# Editing an antibody Fv against a Bacilli XRE family regulator

The target is an XRE family transcriptional regulator from Bacilli, possibly one domain of it. Proteins of this family typically bind DNA through a helix-turn-helix.

Target: MYSKEYSHAAIIAQNIKKYLSENKMLQKELAERVGIAPSTMTDYLKLRSRPSHGVIQKMADVFGVAKSDIDTTYKIEETQSLETMIDSASLFEEVKIDEEDRVAIKDLIRVYFLNKHQ

The site combines helices and loops. It is rich in positive charge (K17, K28, K46, R48, R50) and has a less polar patch around Y6 and A9. The binder is an antibody Fv with a heavy chain (HC) and a light chain (LC), each numbered sequentially from its first residue.

Starting design (VH, then VL): VH: QVQLLQSGAELVRPGASVTLSCKASGYTFTDSIIHWVKQTPVRGLDWIGAFNIENDFMASNQKVKGRAILTADKSSSTAYMELRSLTSEDSAVYYCTRTYGEPDFDVWGTGTTVTVSS VL: DVLMTQTPLSLPVSLGGQASISCRSSQSVVDLDGNNSLEWYLQKPGQSPKLLIYKGSNRFSGVPDRFSGSGSGTDFTLKISRVETEDLGVYYCFQDEHPPGTFGGGTKLEIK

In silico complex, binder last:
């Protein structure tokens, strides 16, 4: 399997290609607008490098989208909150978890975090 | 003159690891990417992975199942591939080649024969 | 992965004759700048591969003009006019528009 870094680069490259196609924009044009060499853009698209957060922001500005639309793992991280993981859980120590259990577990966690910062 | 000089033949046992080296000269190593390519009589040429010397980004083919670790030593201008958990399927000639501007793969290493003996 | 299919597997030719090698990809290898991301390599017996053609049709430095690459998208051809003994070896096409980069299976050029 690919490393997390390589898979992350693949997701970003796929989205860059998507927005280039949708905007009918050449990859060298995006490179110019972002202020990078055409060879650097090629490296991103061929998965030889991963763009920095700053470069991704500049691309997002050019396409008129959010940074999270290009780096969609950012959306995954936002939706992989503890609350989301509890919502998708079905078992704890071989005991089935129903919706009532999920609500109760979330409430316990909220209390913990409220007290932690006191 | 631009050269990629590879280490000598390796005879190794199944289950062991081997580290292959690729020493670059005649150009700015740290501005390049070193790729590794496997050759067997049956399957011909297979891209294994690459290491971006500028930023330490590693890419590897999913077919190697994470068994290839690519690194470089900037001070000696040498790229390395460690291939782990060897089987007879890994018996091959391994080439390094470079990306340094355009075109890609304009210079190839001398090749290293790896023989995995049962 | 993009499948690269070369034909023929073996190509016998007379000295001074012409050779034509086909490479087909399972997906278009045209990049978003309109360039074909396709290379041709020759591996002579006992040697490392050597670059002949890049971007589908550009001859690499030092490659004789009797080598020519053509095609676009998914269908590419390498032509060799006036074949010489130095042309003996295995020819490979390669794409890296769609990672991972993949090679064709090779075409062995044989002198009759």
């Amino acid at each position: 399997m690919y490393s997390k870094e390589y898979s992350h680069a693949a997701i970003i490259a796929q989205n860059i290609k998507k927005y280039l196609s949708e905007n009918k924009m050449l990859q060298k044009e995006l490179a110019e607008r972002v202020g990078i060499a055409p060879s650097t853009m090629t490296d991103y698209l061929k998965l030889r490098s991963r763009p920095s957060h700053g470069v991704i922001q500049k691309m997002a500005d050019v396409f008129g989208v959010a940074k999270s639309d290009i780096d969609t793992t950012y959306k995954i991280e936002e939706t992989q909150s503890l609350e989301t993981m509890i919502d998708s859980a079905s078992l704890f120590e071989e005991v089935k978890i129903d919706e009532e259990d999920r609500v109760a577990i979330k409430d316990l966690i909220r209390v913990y975090f409220l007290n932690k910062h006191q | 003159q631009v050269q990629l000089l590879q280490s000598g033949a390796e005879l190794v046992r199944p289950g062991a690891s081997v580290t292959l080296s690729c020493k670059a000269s005649g150009y700015t190593f740290t501005d390049s990417i070193i790729h590794w390519v496997k050759q067997t009589p049956v399957r011909g040429l297979d891209w294994i992975g690459a290491f971006n010397i500028e930023n330490d980004f590693m890419a590897s083919n999913q077919k190697v199942k994470g068994r290839a670790i690519l690194t470089a030593d900037k001070s000696s201008s040498t790229a390395y591939m460690e291939l782990r958990s060897l089987t007879s399927e890994d018996s091959a000639v391994y080439y390094c080649t470079r990306t340094y501007g355009e075109p890609d793969f304009d210079v190839w290493g001398t090749g290293t024969t790896v023989t995995v003996s049962s | 992965d993009v499948l690269m299919t070369q034909t023929p597997l073996s190509l016998p030719v007379s000295l001074g004759g012409q050779a034509s090698i086909s490479c087909r990809s399972s997906q278009s290898v045209v990049d978003l700048d309109g360039n074909n991301s396709l290379e041709w390599y020759l591996q002579k017996p006992g040697q490392s591969p050597k670059l002949l053609i890049y971007k589908g049709s550009n001859r690499f430095s030092g490659v004789p003009d009797r080598f020519s690459g053509s095609g676009s998208g998914t269908d590419f051809t390498l032509k060799i006019s006036r074949v010489e003994t130095e042309d003996l070896g295995v020819y490979y096409c390669f794409q890296d528009e769609h990672p991972p980069g993949t090679f064709g299976g090779g075409t062995k050029l044989e002198i009759k």

At the start, HC F57 packs across target E5, Y6, A9 and R48–R50, while HC D104 and LC D96 form salt bridges with target K46 and R48. Structures and effects alike are computed: each reported effect rests on how a structure prediction model scores the interface, not on a measurement.

## LC D31N/S37E

Both edits are in CDR-L1. In the starting design, D31 only grazes target Q27 and S37 only grazes target K46. The computed effect of D31N/S37E on binding is favorable, so this variant becomes the best design so far. N31 still makes only slight contact with Q27, but E37 now forms a salt bridge with K46. The new charge pairing probably helps, though the two edits are not separated.

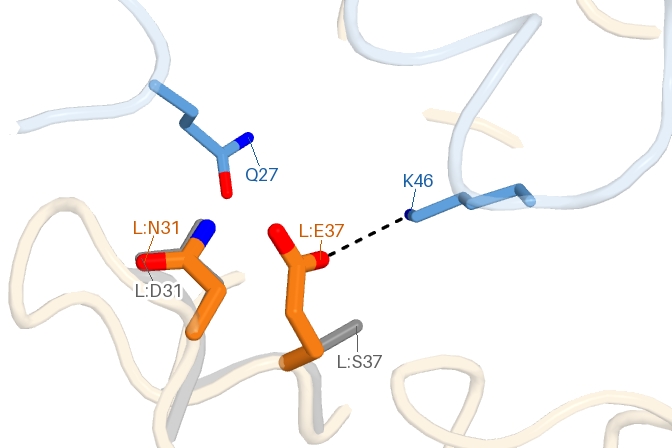
LC S37E and D31N near target Q27 and K46, with the old side chains in gray, the new ones in orange and the target residues in blue. Here and below, any dashes link polar atoms that lie close in one sampled model; the text goes by what most predictions agree on, which may be fewer bonds.

## HC F57I with LC P99A

F57, in CDR-H2, packs on target E5, Y6, A9, R48 and S49. P99, in CDR-L3, packs on target K46 and L47. Predicted affinity for the F57I/P99A variant goes down, by a large margin, and the best design so far stays. The model can't place this variant reliably, so there are no new contacts to read. Isoleucine is smaller than phenylalanine and lacks its aromatic ring, which may cost packing; P99A could also contribute.

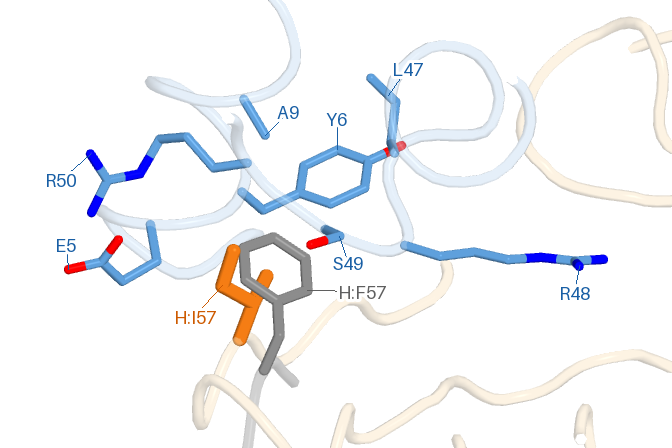
HC F57I and target E5, Y6, A9, L47, R48, S49 and R50.

## HC I33L with LC E37D

I33, in CDR-H1, packs on target R48, and LC E37 holds its salt bridge with target K46. The I33L/E37D variant shows reduced predicted binding to the target and is dropped. L33 still packs on R48 and D37 still pairs with K46, but LC D96 loses its own salt bridge with K46. Aspartate is shorter than glutamate, so the acidic groups around K46 may be less well arranged, but I33L can't be ruled out as a cause.

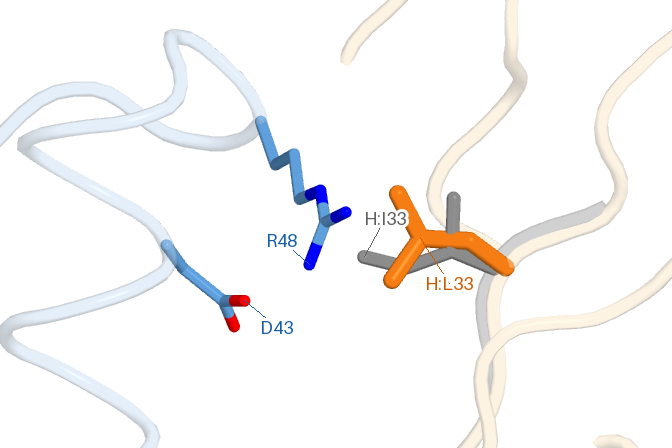
HC I33L and target D43 and R48.

## LC D33F/E37Y

D33, in CDR-L1, uses its side chain to hydrogen bond to the backbone of target Q27 and K28, and packs on both. E37 pairs with target K46. The predicted effect of D33F/E37Y on binding is strongly unfavorable, and the best design so far is unchanged. The new interface isn't modelled with confidence. Both edits remove a negative charge beside a lysine-rich surface, a plausible reason for the drop, but the variant doesn't show which one matters more.

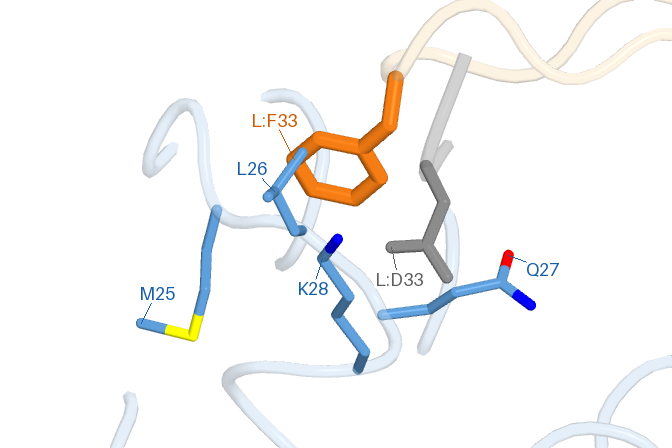
LC D33F laid onto the earlier design's pose, with target M25, L26, Q27 and K28.

## HC I33K with LC L32F

HC I33 packs on target R48. LC L32, in CDR-L1, packs on target K17 and L20, and its backbone hydrogen bonds to Q27. Predicted affinity for the I33K/L32F variant goes up, and it becomes the best design so far. K33 gains a salt bridge with target D43 while still packing on R48. F32 keeps the backbone bond and extends its packing to S21 and Q27. LC E97 loses a salt bridge with K17, so the gains presumably outweigh that loss. How much each edit contributes is unknown.

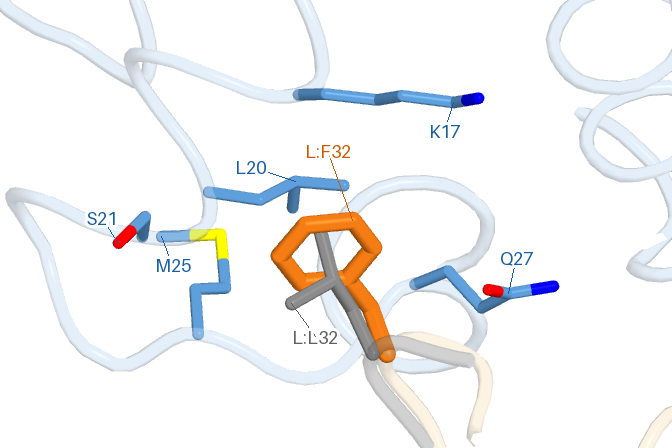
LC L32F and target K17, L20, S21, M25 and Q27.

## HC T99S with LC D33L

T99, in CDR-H3, packs on target R48, and LC D33 bonds to the backbone of target Q27 and K28. The T99S/D33L variant shows much reduced predicted binding, and the best design so far stands. Its pose is too uncertain to interpret. Leucine's side chain can't hydrogen bond, so the loss of D33's contacts is a likely factor, though T99S is a second change.

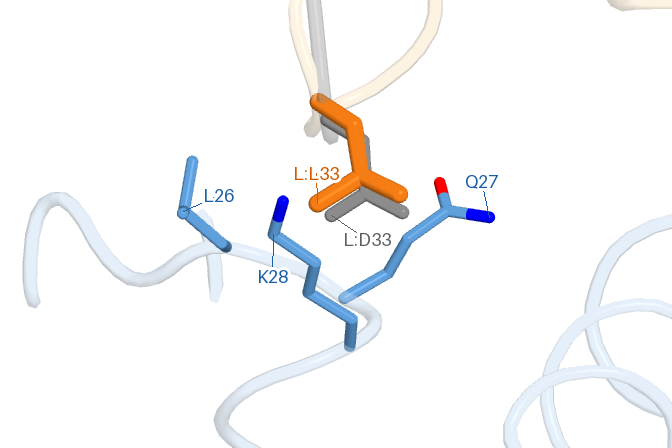
LC D33L laid onto the earlier design's pose, with target L26, Q27 and K28.

## HC F57H with LC D96Y

HC F57 fills the same patch as before, from target E5 to S49. LC D96, in CDR-L3, packs on target K46 and forms salt bridges with K46 and R48. The computed effect of F57H/D96Y on binding is strongly unfavorable, so the variant is not kept. No trustworthy placement comes out of the model. Histidine is aromatic but more polar than phenylalanine, and D96Y gives up a negative charge facing two basic residues; either could be responsible.

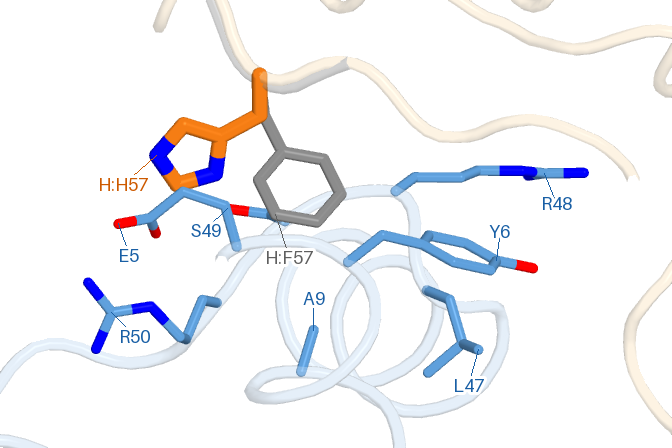
HC F57H laid onto the earlier design's pose, with target E5, Y6, A9, L47, R48, S49 and R50.

## HC K33R/F57A

K33 pairs with target D43 and packs on R48, while F57 covers target E5, Y6, A9, R48 and S49. Predicted affinity for the K33R/F57A variant goes down sharply, and the best design so far remains in place. Again the modelled pose can't be relied on. Arginine keeps the positive charge, whereas alanine removes nearly all of F57's bulk, so lost packing is the likelier explanation, not a proven one.

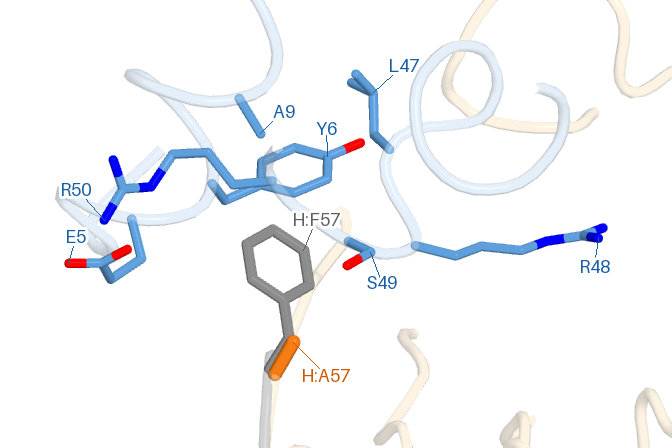
HC F57A laid onto the earlier design's pose, with target E5, Y6, A9, L47, R48, S49 and R50.

## LC D33N/E37D

D33 bonds to the backbone of target Q27 and K28. E37 both packs on target K46 and pairs with it. The D33N/E37D variant shows reduced predicted binding and is set aside. N33 keeps all of D33's listed contacts. D37 keeps the salt bridge but loses the packing; N31 stops packing on Q27, and D96 again loses its salt bridge with K46. The shorter acid at 37 is a reasonable suspect, since E37D came with the same D96 loss earlier.

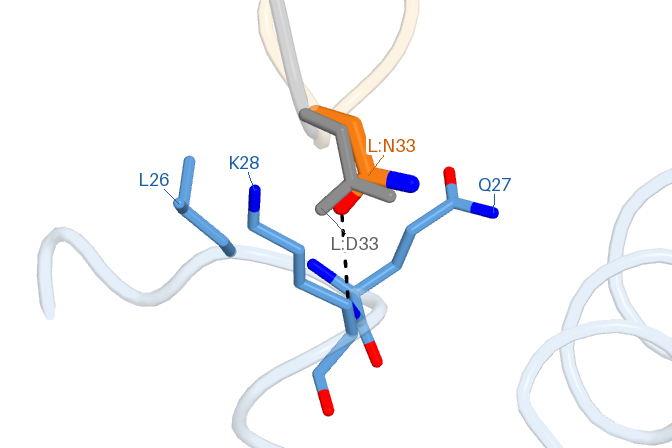
LC D33N and target L26, Q27 and K28.

## LC F32T/D33L

F32 packs on target K17, L20, S21 and Q27, and its neighbor D33 bonds to the backbone of Q27 and K28. The predicted effect of F32T/D33L on binding is strongly unfavorable, leaving the best design so far as it was. The contacts can't be modelled confidently. Threonine is much smaller than phenylalanine and leucine can't replace D33's hydrogen bonds, so both edits may hurt.

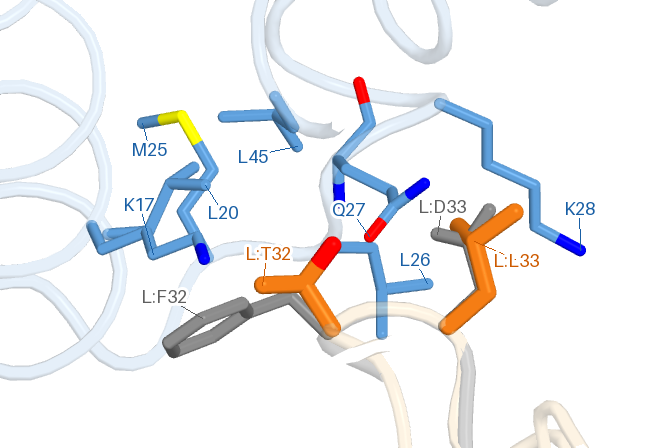
LC F32T and D33L laid onto the earlier design's pose, with target K17, L20, M25, L26, Q27, K28 and L45.

## HC N52Y with LC N31K

N52, in CDR-H2, uses its side chain to hydrogen bond to the backbone of target R48. LC N31 packs on target Q27. Predicted affinity for the N52Y/N31K variant goes down by a wide margin, and it is not carried forward. The model offers no dependable view of the new side chains. Tyrosine is far bulkier than asparagine and may not fit at 52, but N31K confuses the picture.

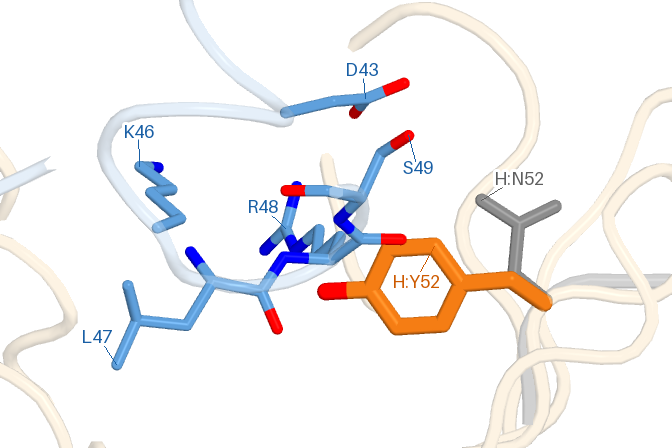
HC N52Y laid onto the earlier design's pose, with target D43, K46, L47, R48 and S49.

## HC K33T/N52H

K33 pairs with target D43 and packs on R48; N52 bonds to the backbone of R48. The K33T/N52H variant shows much reduced predicted binding, and the best design so far holds. T33 makes only marginal contact with R48, and its salt bridge is gone. H52 packs on R48 and S49 but no longer makes the hydrogen bond. Losing two polar contacts at once probably explains the drop.

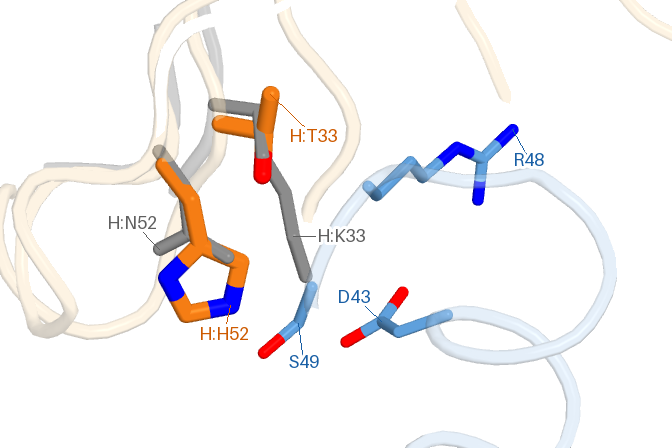
HC N52H and K33T with target D43, R48 and S49.

## HC N55D with LC E97W

N55, in CDR-H2, hydrogen bonds to target S49. LC E97, in CDR-L3, contacts target K17 only through a backbone hydrogen bond. The computed effect of N55D/E97W on binding is favorable, making this the best design so far. D55 keeps the bond to S49. W97 keeps the backbone bond and adds packing on target L45 and K46. That broad aromatic surface is the clearest gain, though N55D may contribute too.

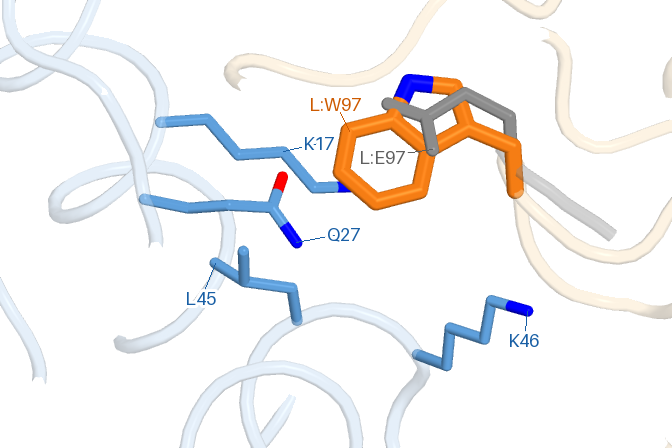
LC E97W and target K17, Q27, L45 and K46.

## HC M58I with LC F32I

M58, in CDR-H2, merely brushes target Y6, while LC F32 packs on target K17, L20, S21 and Q27. Predicted affinity for the M58I/F32I variant goes down, and it is rejected. I58 now packs on Y2, and W97 gains packing on K17. I32 keeps its backbone bond and reaches L26, but loses K17 and S21. The smaller, non-aromatic side chain at 32 may account for the drop, despite the gains elsewhere.

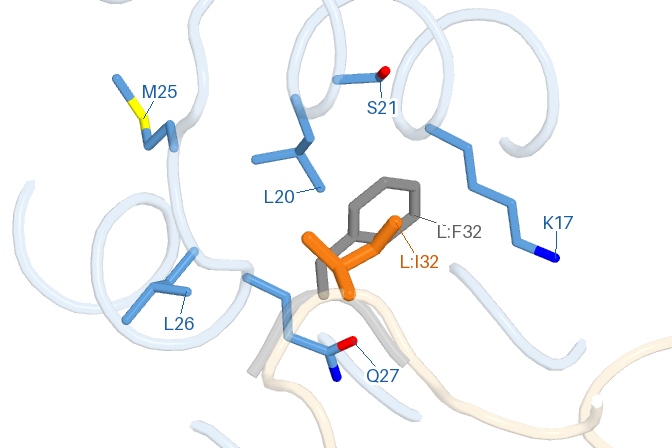
LC F32I and target K17, L20, S21, M25, L26 and Q27.

## The final design

The best design overall is the N55D/E97W variant, which also carries HC I33K and LC D31N, L32F and S37E. Its predicted improvement over the starting design is large.

Final design (VH, then VL): VH: QVQLLQSGAELVRPGASVTLSCKASGYTFTDSKIHWVKQTPVRGLDWIGAFNIEDDFMASNQKVKGRAILTADKSSSTAYMELRSLTSEDSAVYYCTRTYGEPDFDVWGTGTTVTVSS VL: DVLMTQTPLSLPVSLGGQASISCRSSQSVVNFDGNNELEWYLQKPGQSPKLLIYKGSNRFSGVPDRFSGSGSGTDFTLKISRVETEDLGVYYCFQDWHPPGTFGGGTKLEIK

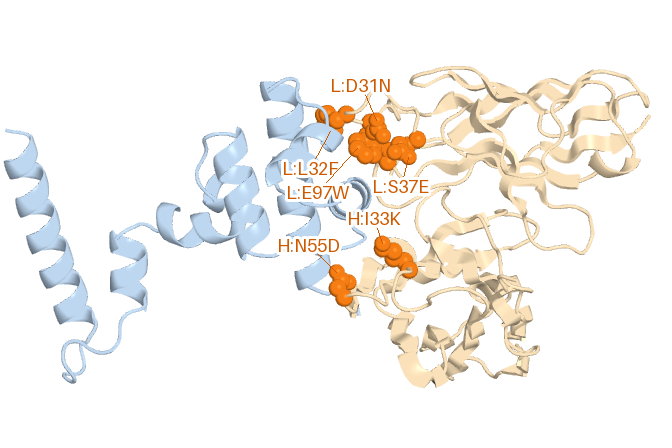
The whole final complex, with the target in pale blue, the binder in pale orange and the side chains that differ from the start as orange spheres.

## What this target wants from a binder

The predictions favor a large, nonpolar aromatic at HC 57, over target E5, Y6, A9 and R48–R50. Isoleucine, histidine and alanine all coincide with large drops there, though always beside a second edit. LC 32 also seems to suit phenylalanine better than threonine or isoleucine, and tryptophan at LC 97 looks useful against L45 and K46.

Around K46 and R48, the predictions favor acids: LC D96, HC D104 (never varied) and LC E37. At 37, glutamate looks better than aspartate, though every test included another edit. Lysine at HC 33 suits D43.

Keep small polar side chains that reach the target's backbone: HC N52 and LC D33. Avoid phenylalanine or leucine at LC 33; asparagine preserves the contacts, but its own effect is unresolved. Above all, be wary of trading a charge or hydrogen bond for bulk, or an aromatic for something small, at positions already in close contact.